Antibody Fv design against a DUF4160 domain-containing protein

The target is a DUF4160 domain-containing protein from Gammaproteobacteria: MPSISMFYGLIVYMYFRDNRQHKLPHIHVRYQDEEVVVSISDGDVLEGRIPPAKMKLLQAWIELHKEELVADWALAATGEQPYKIEPLR

The starting Fv, with heavy (H:) and light (L:) chains each numbered sequentially, is: VH: EVQLVQSGAEVKKPGESLKISCKGSGYSFTYDVIGWVRQMPGKGLEWMGIILPYFGQTRYSPSFQGQVTISADKSITTAYLQWSSLKASDTAMYYCARFSVWSDISEITLWGQGTLVTVSS VL: DIVMTQTPLSSPVTLGQPASISCRSSQSLQNEFGINFLSWLQQRPGQPPRLLIYEASNRFSGVPDRFSGSGAGTDFTLKISRVEAEDVGVYYCMQSLSGPRTFGGGTKVEIK

Predicted starting complex, target first:
Amino acid sequence: MPSISMFYGLIVYMYFRDNRQHKLPHIHVRYQDEEVVVSISDGDVLEGRIPPAKMKLLQAWIELHKEELVADWALAATGEQPYKIEPLR
Amino acid sequence: EVQLVQSGAEVKKPGESLKISCKGSGYSFTYDVIGWVRQMPGKGLEWMGIILPYFGQTRYSPSFQGQVTISADKSITTAYLQWSSLKASDTAMYYCARFSVWSDISEITLWGQGTLVTVSS
Amino acid sequence: DIVMTQTPLSSPVTLGQPASISCRSSQSLQNEFGINFLSWLQQRPGQPPRLLIYEASNRFSGVPDRFSGSGAGTDFTLKISRVEAEDVGVYYCMQSLSGPRTFGGGTKVEIK
Repeated sequence: MPSISMFYGLIVYMYFRDNRQHKLPHIHVRYQDEEVVVSISDGDVLEGRIPPAKMKLLQAWIELHKEELVADWALAATGEQPYKIEPLR
Repeated sequence: EVQLVQSGAEVKKPGESLKISCKGSGYSFTYDVIGWVRQMPGKGLEWMGIILPYFGQTRYSPSFQGQVTISADKSITTAYLQWSSLKASDTAMYYCARFSVWSDISEITLWGQGTLVTVSS
Repeated sequence: DIVMTQTPLSSPVTLGQPASISCRSSQSLQNEFGINFLSWLQQRPGQPPRLLIYEASNRFSGVPDRFSGSGAGTDFTLKISRVEAEDVGVYYCMQSLSGPRTFGGGTKVEIK
């Protein structure tokens, strides 16, 4: 399960071959002992939760890197290693 | 009909450059993943790498990193495999293969007919 | 890279008799959702490869039901229940769990 970015205590990662349970391009994000699954296209929560302030940071980052995230998702969905993406500053 | 059509056989000398093509037809090229496979004479299959044509992103098998260039032109639905300086050991059949991450079958379902590359003095 | 070991290298078989091909991987091909990403390909003489089986046991469209795949984790088997003349060729297993994709060495099926 590759980590693709880390910022403000958030760890963003993708599972290899994860296009059978959620068909939409998505990412998994962990903050401390909480986890959220988020759609790349609109930043909507598919599953789970993290604190609202952290969710705002995540959604901003997703918007800035949307095309990179979709490309990484497609790589991971085929079993290929996704690229690292610049953290939110 | 959905198919991948590869460029024709090539006969080359060591040191020459070469770019072979794989054109998709009968479907959208966007969001597909195109892979390249080498088969040396009398040998098995070797995965070379992939490209996501829409984004231009590539992944290479370690033994092919720096040895070939994979590229695409999404405007004409074509992927490419390119050598800057061919070696005799590049003599092989080269296949392109397509898979879609949005289909129910997350695997290669379509292969090109192959391009035979012969490199000899 | 995941190493794929395929046996036998050659499988001469009498027409109408079964053939069995084994494939072993250096690590589990099962993803976190329980799916085994092992495929079987057929390459007839002079032809490109074609998909027979995906996800260890699912027959691809148009593949005769005499072909079946089984196994999980690191050990997989392709069976041809009754070999026909058109089944002559080389069979490859391929893992697609984790890049780069890797192939077994191939098994030549031929009529004796």

Every complex described here is a model, and every binding outcome is predicted rather than measured.

1. H:Q57I likely makes a better binder than the starting design. In CDR-H2, the glutamine rests against target Y83; isoleucine keeps that contact and also reaches L75 on a target helix. A branched hydrocarbon plausibly suits this nonpolar patch better than an amide does. This variant becomes the current lead.

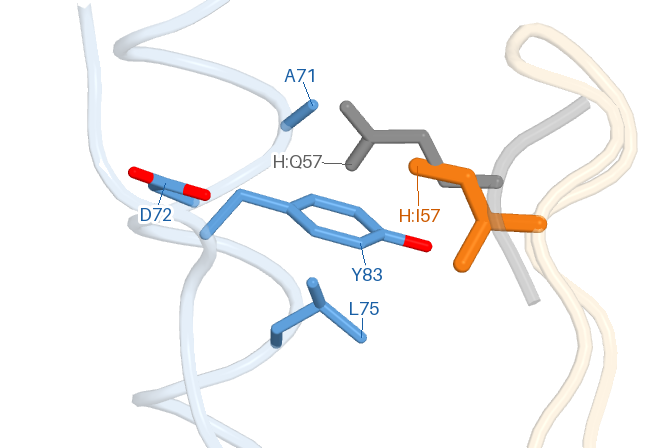
H:Q57I, with the old side chain gray, the new one orange, and target A71, D72, L75 and Y83 blue. Only one of the repeated predictions is pictured each time, with dashes for its possible hydrogen bonds; the description keeps to bonds found in a majority of the models.

2. With L:F37L, the predicted interaction keeps the strength of the current lead. Both side chains lie against target R17 from CDR-L1, so the ring seems dispensable. Elsewhere, H:Y54 gains a hydrogen bond to target E67 while the L:S96 backbone loses one to R17. The mutation is not kept.

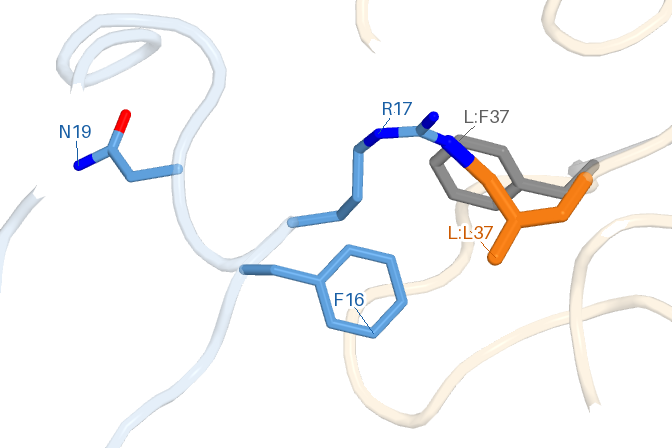
L:F37L beside target F16, R17 and N19.

3. The variant combining H:W102F and L:I35W may well bind as tightly as the current lead, by prediction. The smaller CDR-H3 ring stays on target P25 and trades L24 for W73, while the CDR-L1 tryptophan meets target R20 just as isoleucine does. Neither mutation carries forward.

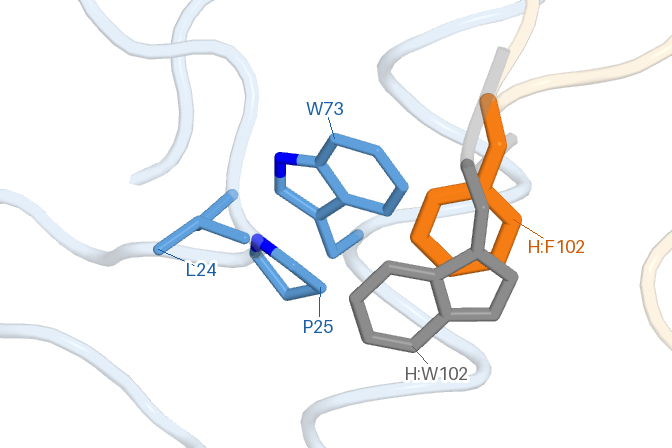
H:W102F with target L24, P25 and W73.

4. I'd call L:F37L with L:R101W a winner for predicted binding. The CDR-L3 arginine puts a positive charge near target R17. Tryptophan removes it, settles against target T78 and hydrogen-bonds to that residue's backbone, while L:L37 stays on R17. Since L:F37L alone is neutral, the gain probably comes from L:R101W. Both enter the current lead.

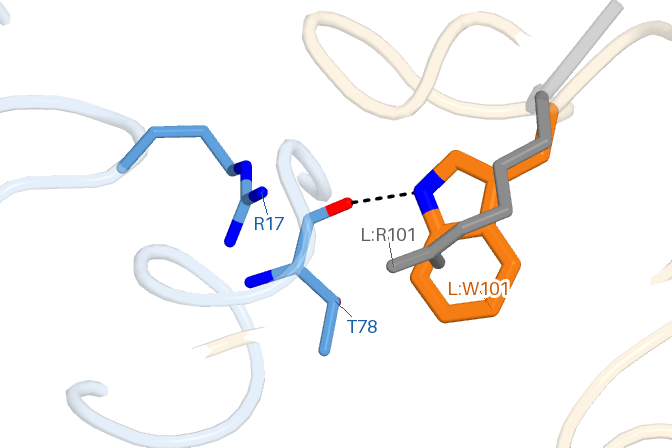
L:R101W with target R17 and T78.

5. In this binder, L:I35Y does not appreciably alter computed binding. Tyrosine leans on target R20, as isoleucine and tryptophan do, so an aromatic ring here appears to offer no advantage. The current lead keeps isoleucine.

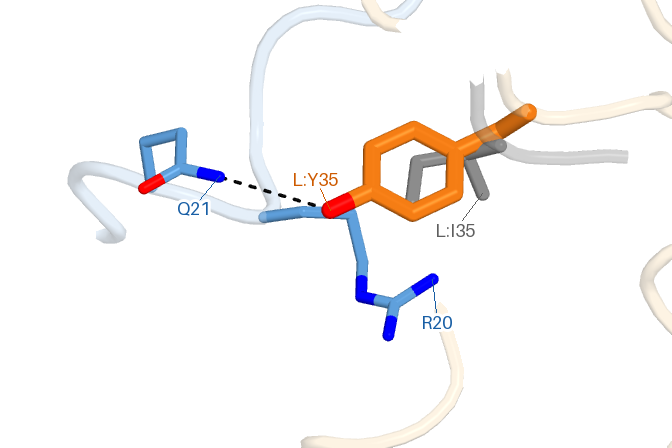
L:I35Y near target R20 and Q21.

6. H:S106I with H:E107D is predicted to reduce affinity sharply compared with the current lead. In CDR-H3, the serine hydrogen-bonds to target R17 through both backbone and side chain, and the glutamate forms a salt bridge with it. Isoleucine offers only packing, and the shorter aspartate finds no stable partner. Stripping these polar partners from R17 is the likely cost, and the pair is dropped.

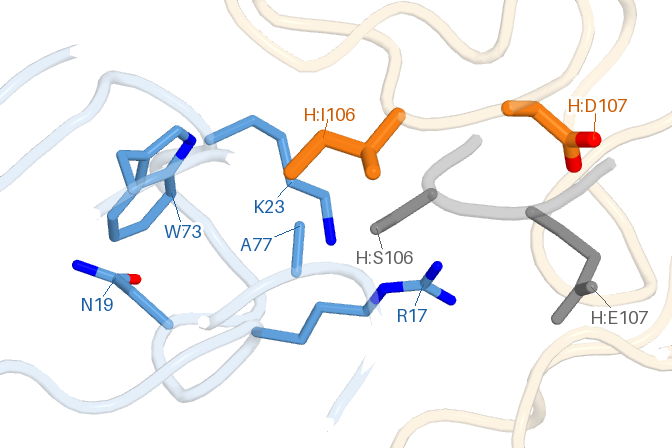
H:S106I and H:E107D with target R17, N19 and A77.

7. H:S106M, L:L37I and L:S98T give a binder likely on par with the current lead in the model. Methionine retains the backbone hydrogen bond to target R17 and contacts N19 and A77. L:I37 still meets R17, and L:T98, like serine, only grazes target G79. The H:E107 salt bridge disappears, suggesting that its loss alone does not explain the previous variant. None is retained.

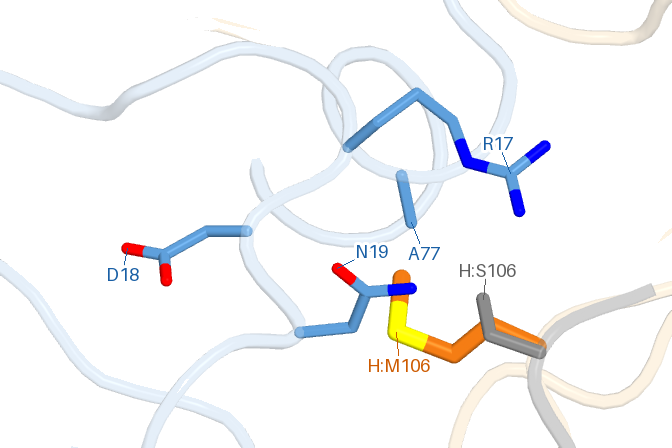
H:S106M among target R17, D18, N19 and A77.

8. With H:F55I, H:F99H and L:S98Q, the modelled interaction loses much of its strength against the current lead. H:F55 covers target E67, V70 and A71; isoleucine keeps only A71 and picks up Y83. In CDR-H3, histidine gives up the phenylalanine's packing against target R17 and T78, while L:Q98 stays peripheral. Either heavy-chain mutation could be responsible, and all three are discarded.

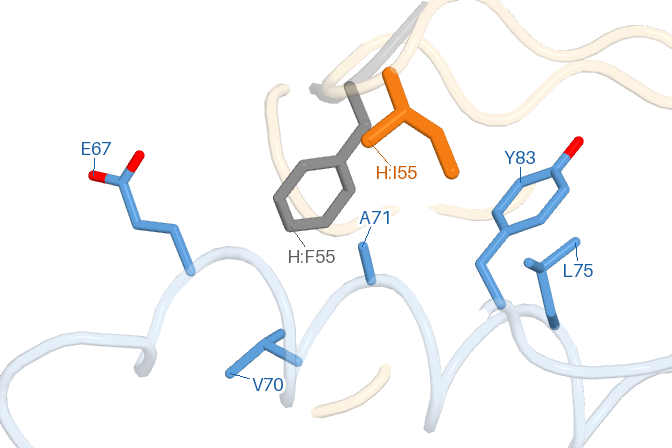
H:F55I with target E67, V70, A71 and Y83.

9. Taken together, H:L52Q and H:F55T may well leave the Fv binding far less tightly than the current lead, the model suggests. The leucine spans target A71, A74 and L75, whereas glutamine touches only A71. Threonine abandons the phenylalanine's helix contacts for target Y83. Polar side chains seem poor cover for this largely nonpolar helix face, and the current lead stands.

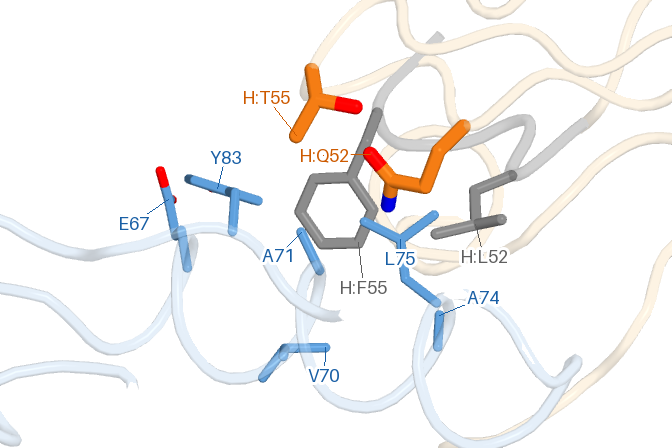
H:L52Q and H:F55T with target E67, V70, A71, A74, L75 and Y83.

10. I'd call H:F99Q a loser for predicted binding, by a wide margin. Phenylalanine sits against target R17 and T78, while glutamine merely brushes A77. This single mutation shows that the position is sensitive, perhaps because an amide is costly to bury without a partner. It is not adopted.

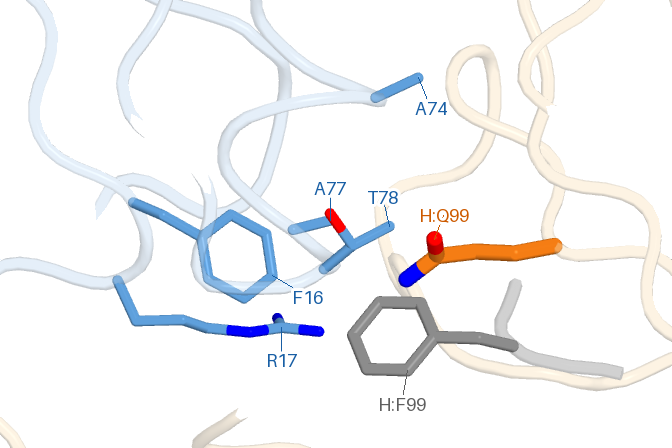
H:F99Q near target R17, A77 and T78.

11. In this binder, H:I50L with H:L52H reduces computed binding. H:L50 loses the contact with target E80. Histidine keeps target L75 and hydrogen-bonds to T78, but leaves A71 and A74. The Fv also shifts, taking H:F55 off target E67 and V70. The new hydrogen bond apparently cannot repay the disturbed packing, so the current lead is unchanged.

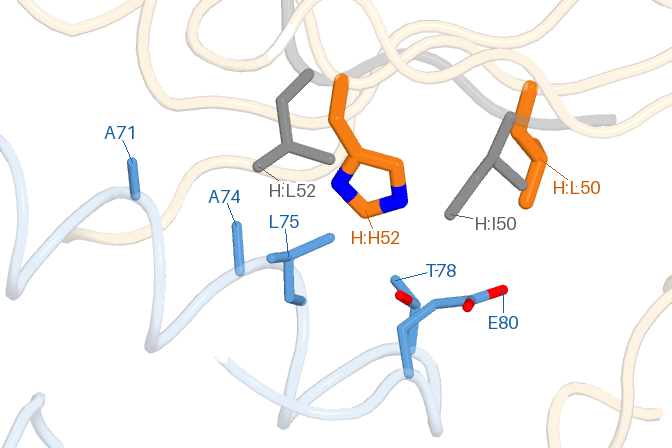
H:L52H and H:I50L with target A71, A74, L75, T78 and E80.

12. L:W101Q is predicted to preserve the affinity of the current lead. Glutamine loses the hydrogen bond to the target T78 backbone and scarcely reaches that residue. The earlier gain from L:R101W therefore probably owes more to removing the charge beside target R17 than to the indole's contacts. Tryptophan stays.

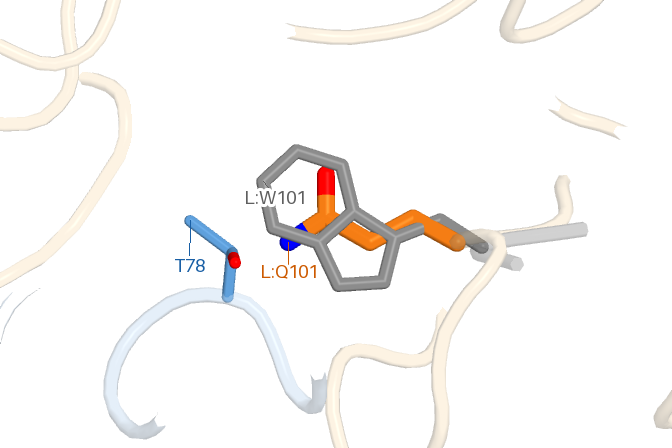
L:W101Q beside target T78.

13. H:W102V, L:P100Y and L:W101Y make what is expected to be a far poorer binder than the current lead. Valine hardly reaches target P25, where the tryptophan rests. L:Y100, like proline, only skims target E80, and L:Y101 contacts target T78 without the hydrogen bond. Since glutamine also does without that bond, I suspect the lost CDR-H3 ring or the loss of a proline shaping CDR-L3, though neither is isolated. The set is dropped.

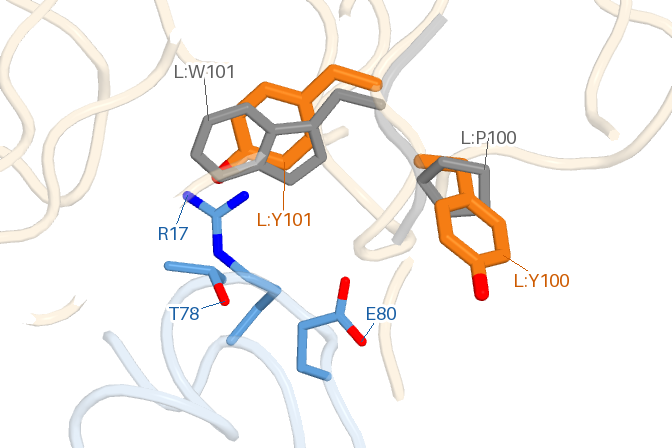
L:W101Y and L:P100Y with target R17, T78 and E80.

14. The modelled interaction of the L:S98I variant keeps the strength of the current lead. Serine and isoleucine both make only glancing contact with target G79, so this side chain probably contributes little. Serine remains.

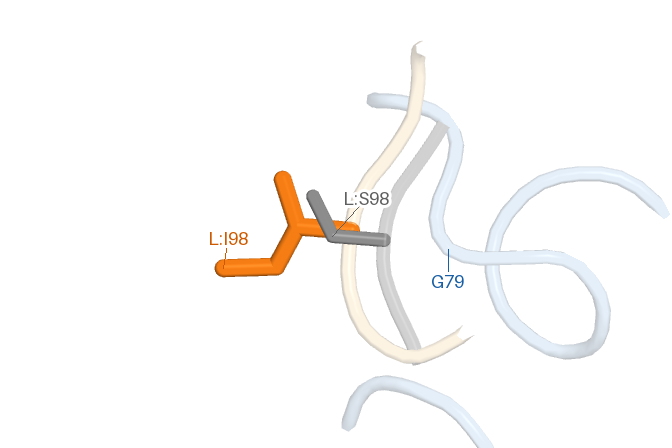
L:S98I next to target G79.

15. The variant carrying H:Y31R, H:F99I and H:S103G may well bind more tightly than the current lead, according to the prediction. In CDR-H1, arginine exchanges the tyrosine's contact with target V70 for a salt bridge to E67. H:I99 gives up the ring's packing and only grazes target T78. H:G103 just reaches target N19 and K23, where serine has no lasting contact, and nearby H:V101 gains a backbone hydrogen bond to target W73. Glycine may let CDR-H3 settle differently, and position H:99 may need nonpolar character more than a ring, but credit cannot be divided. All three join the current lead.

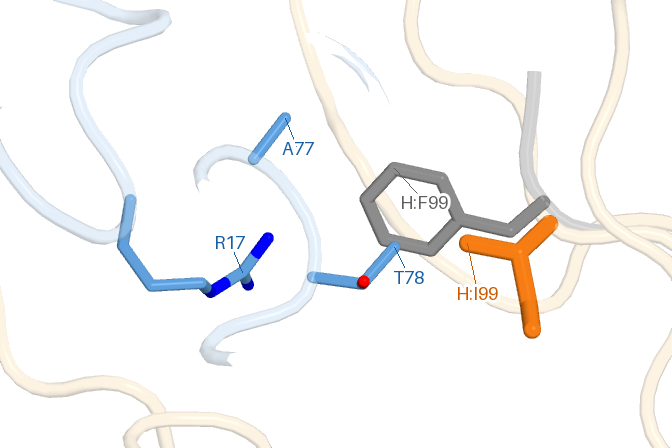
H:F99I with target R17, A77 and T78.

16. I'd call H:R31N neutral for predicted binding. Asparagine loses the salt bridge to target E67 and makes no steady contact in its place. That bridge is thus unlikely to explain the preceding gain, which may lie in the CDR-H3 mutations or in removing the tyrosine. Arginine is retained.

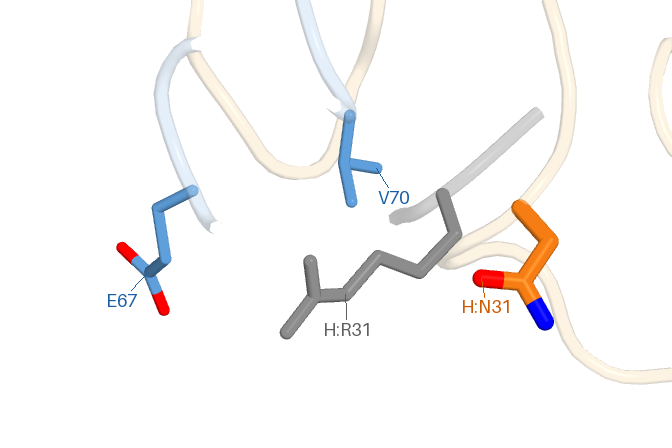
H:R31N near target E67 and V70.

The best design overall carries H:Y31R, H:Q57I, H:F99I, H:S103G, L:F37L and L:R101W, and is predicted to bind far better than the start, with a confidently modelled interface: VH: EVQLVQSGAEVKKPGESLKISCKGSGYSFTRDVIGWVRQMPGKGLEWMGIILPYFGITRYSPSFQGQVTISADKSITTAYLQWSSLKASDTAMYYCARISVWGDISEITLWGQGTLVTVSS VL: DIVMTQTPLSSPVTLGQPASISCRSSQSLQNEFGINLLSWLQQRPGQPPRLLIYEASNRFSGVPDRFSGSGAGTDFTLKISRVEAEDVGVYYCMQSLSGPWTFGGGTKVEIK

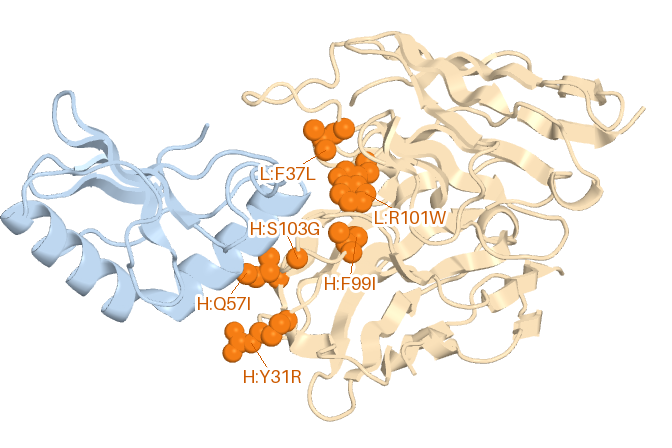
The final complex, with the target pale blue, the binder pale orange and the mutated side chains as orange spheres.

The predictions favor nonpolar cover for the target helix around V70, A71, A74 and L75, supplied by H:L52, H:F55 and H:I57, the last also reaching target Y83. Beside target T78, they favor a hydrophobic residue at H:99, either phenylalanine or isoleucine. Variants with polar replacements at H:52, H:55 or H:99 all fare worse, although only H:F99Q is tested alone.

Around target R17, the predictions favor keeping hydrogen-bond partners, notably the H:106 backbone, and avoiding positive charge at L:101, where tryptophan and glutamine serve about equally. An aromatic residue at H:102 against target P25 and proline at L:100 are prudent to keep. L:35, L:37 and L:98 tolerate several side chains, and a salt bridge from H:31 appears optional.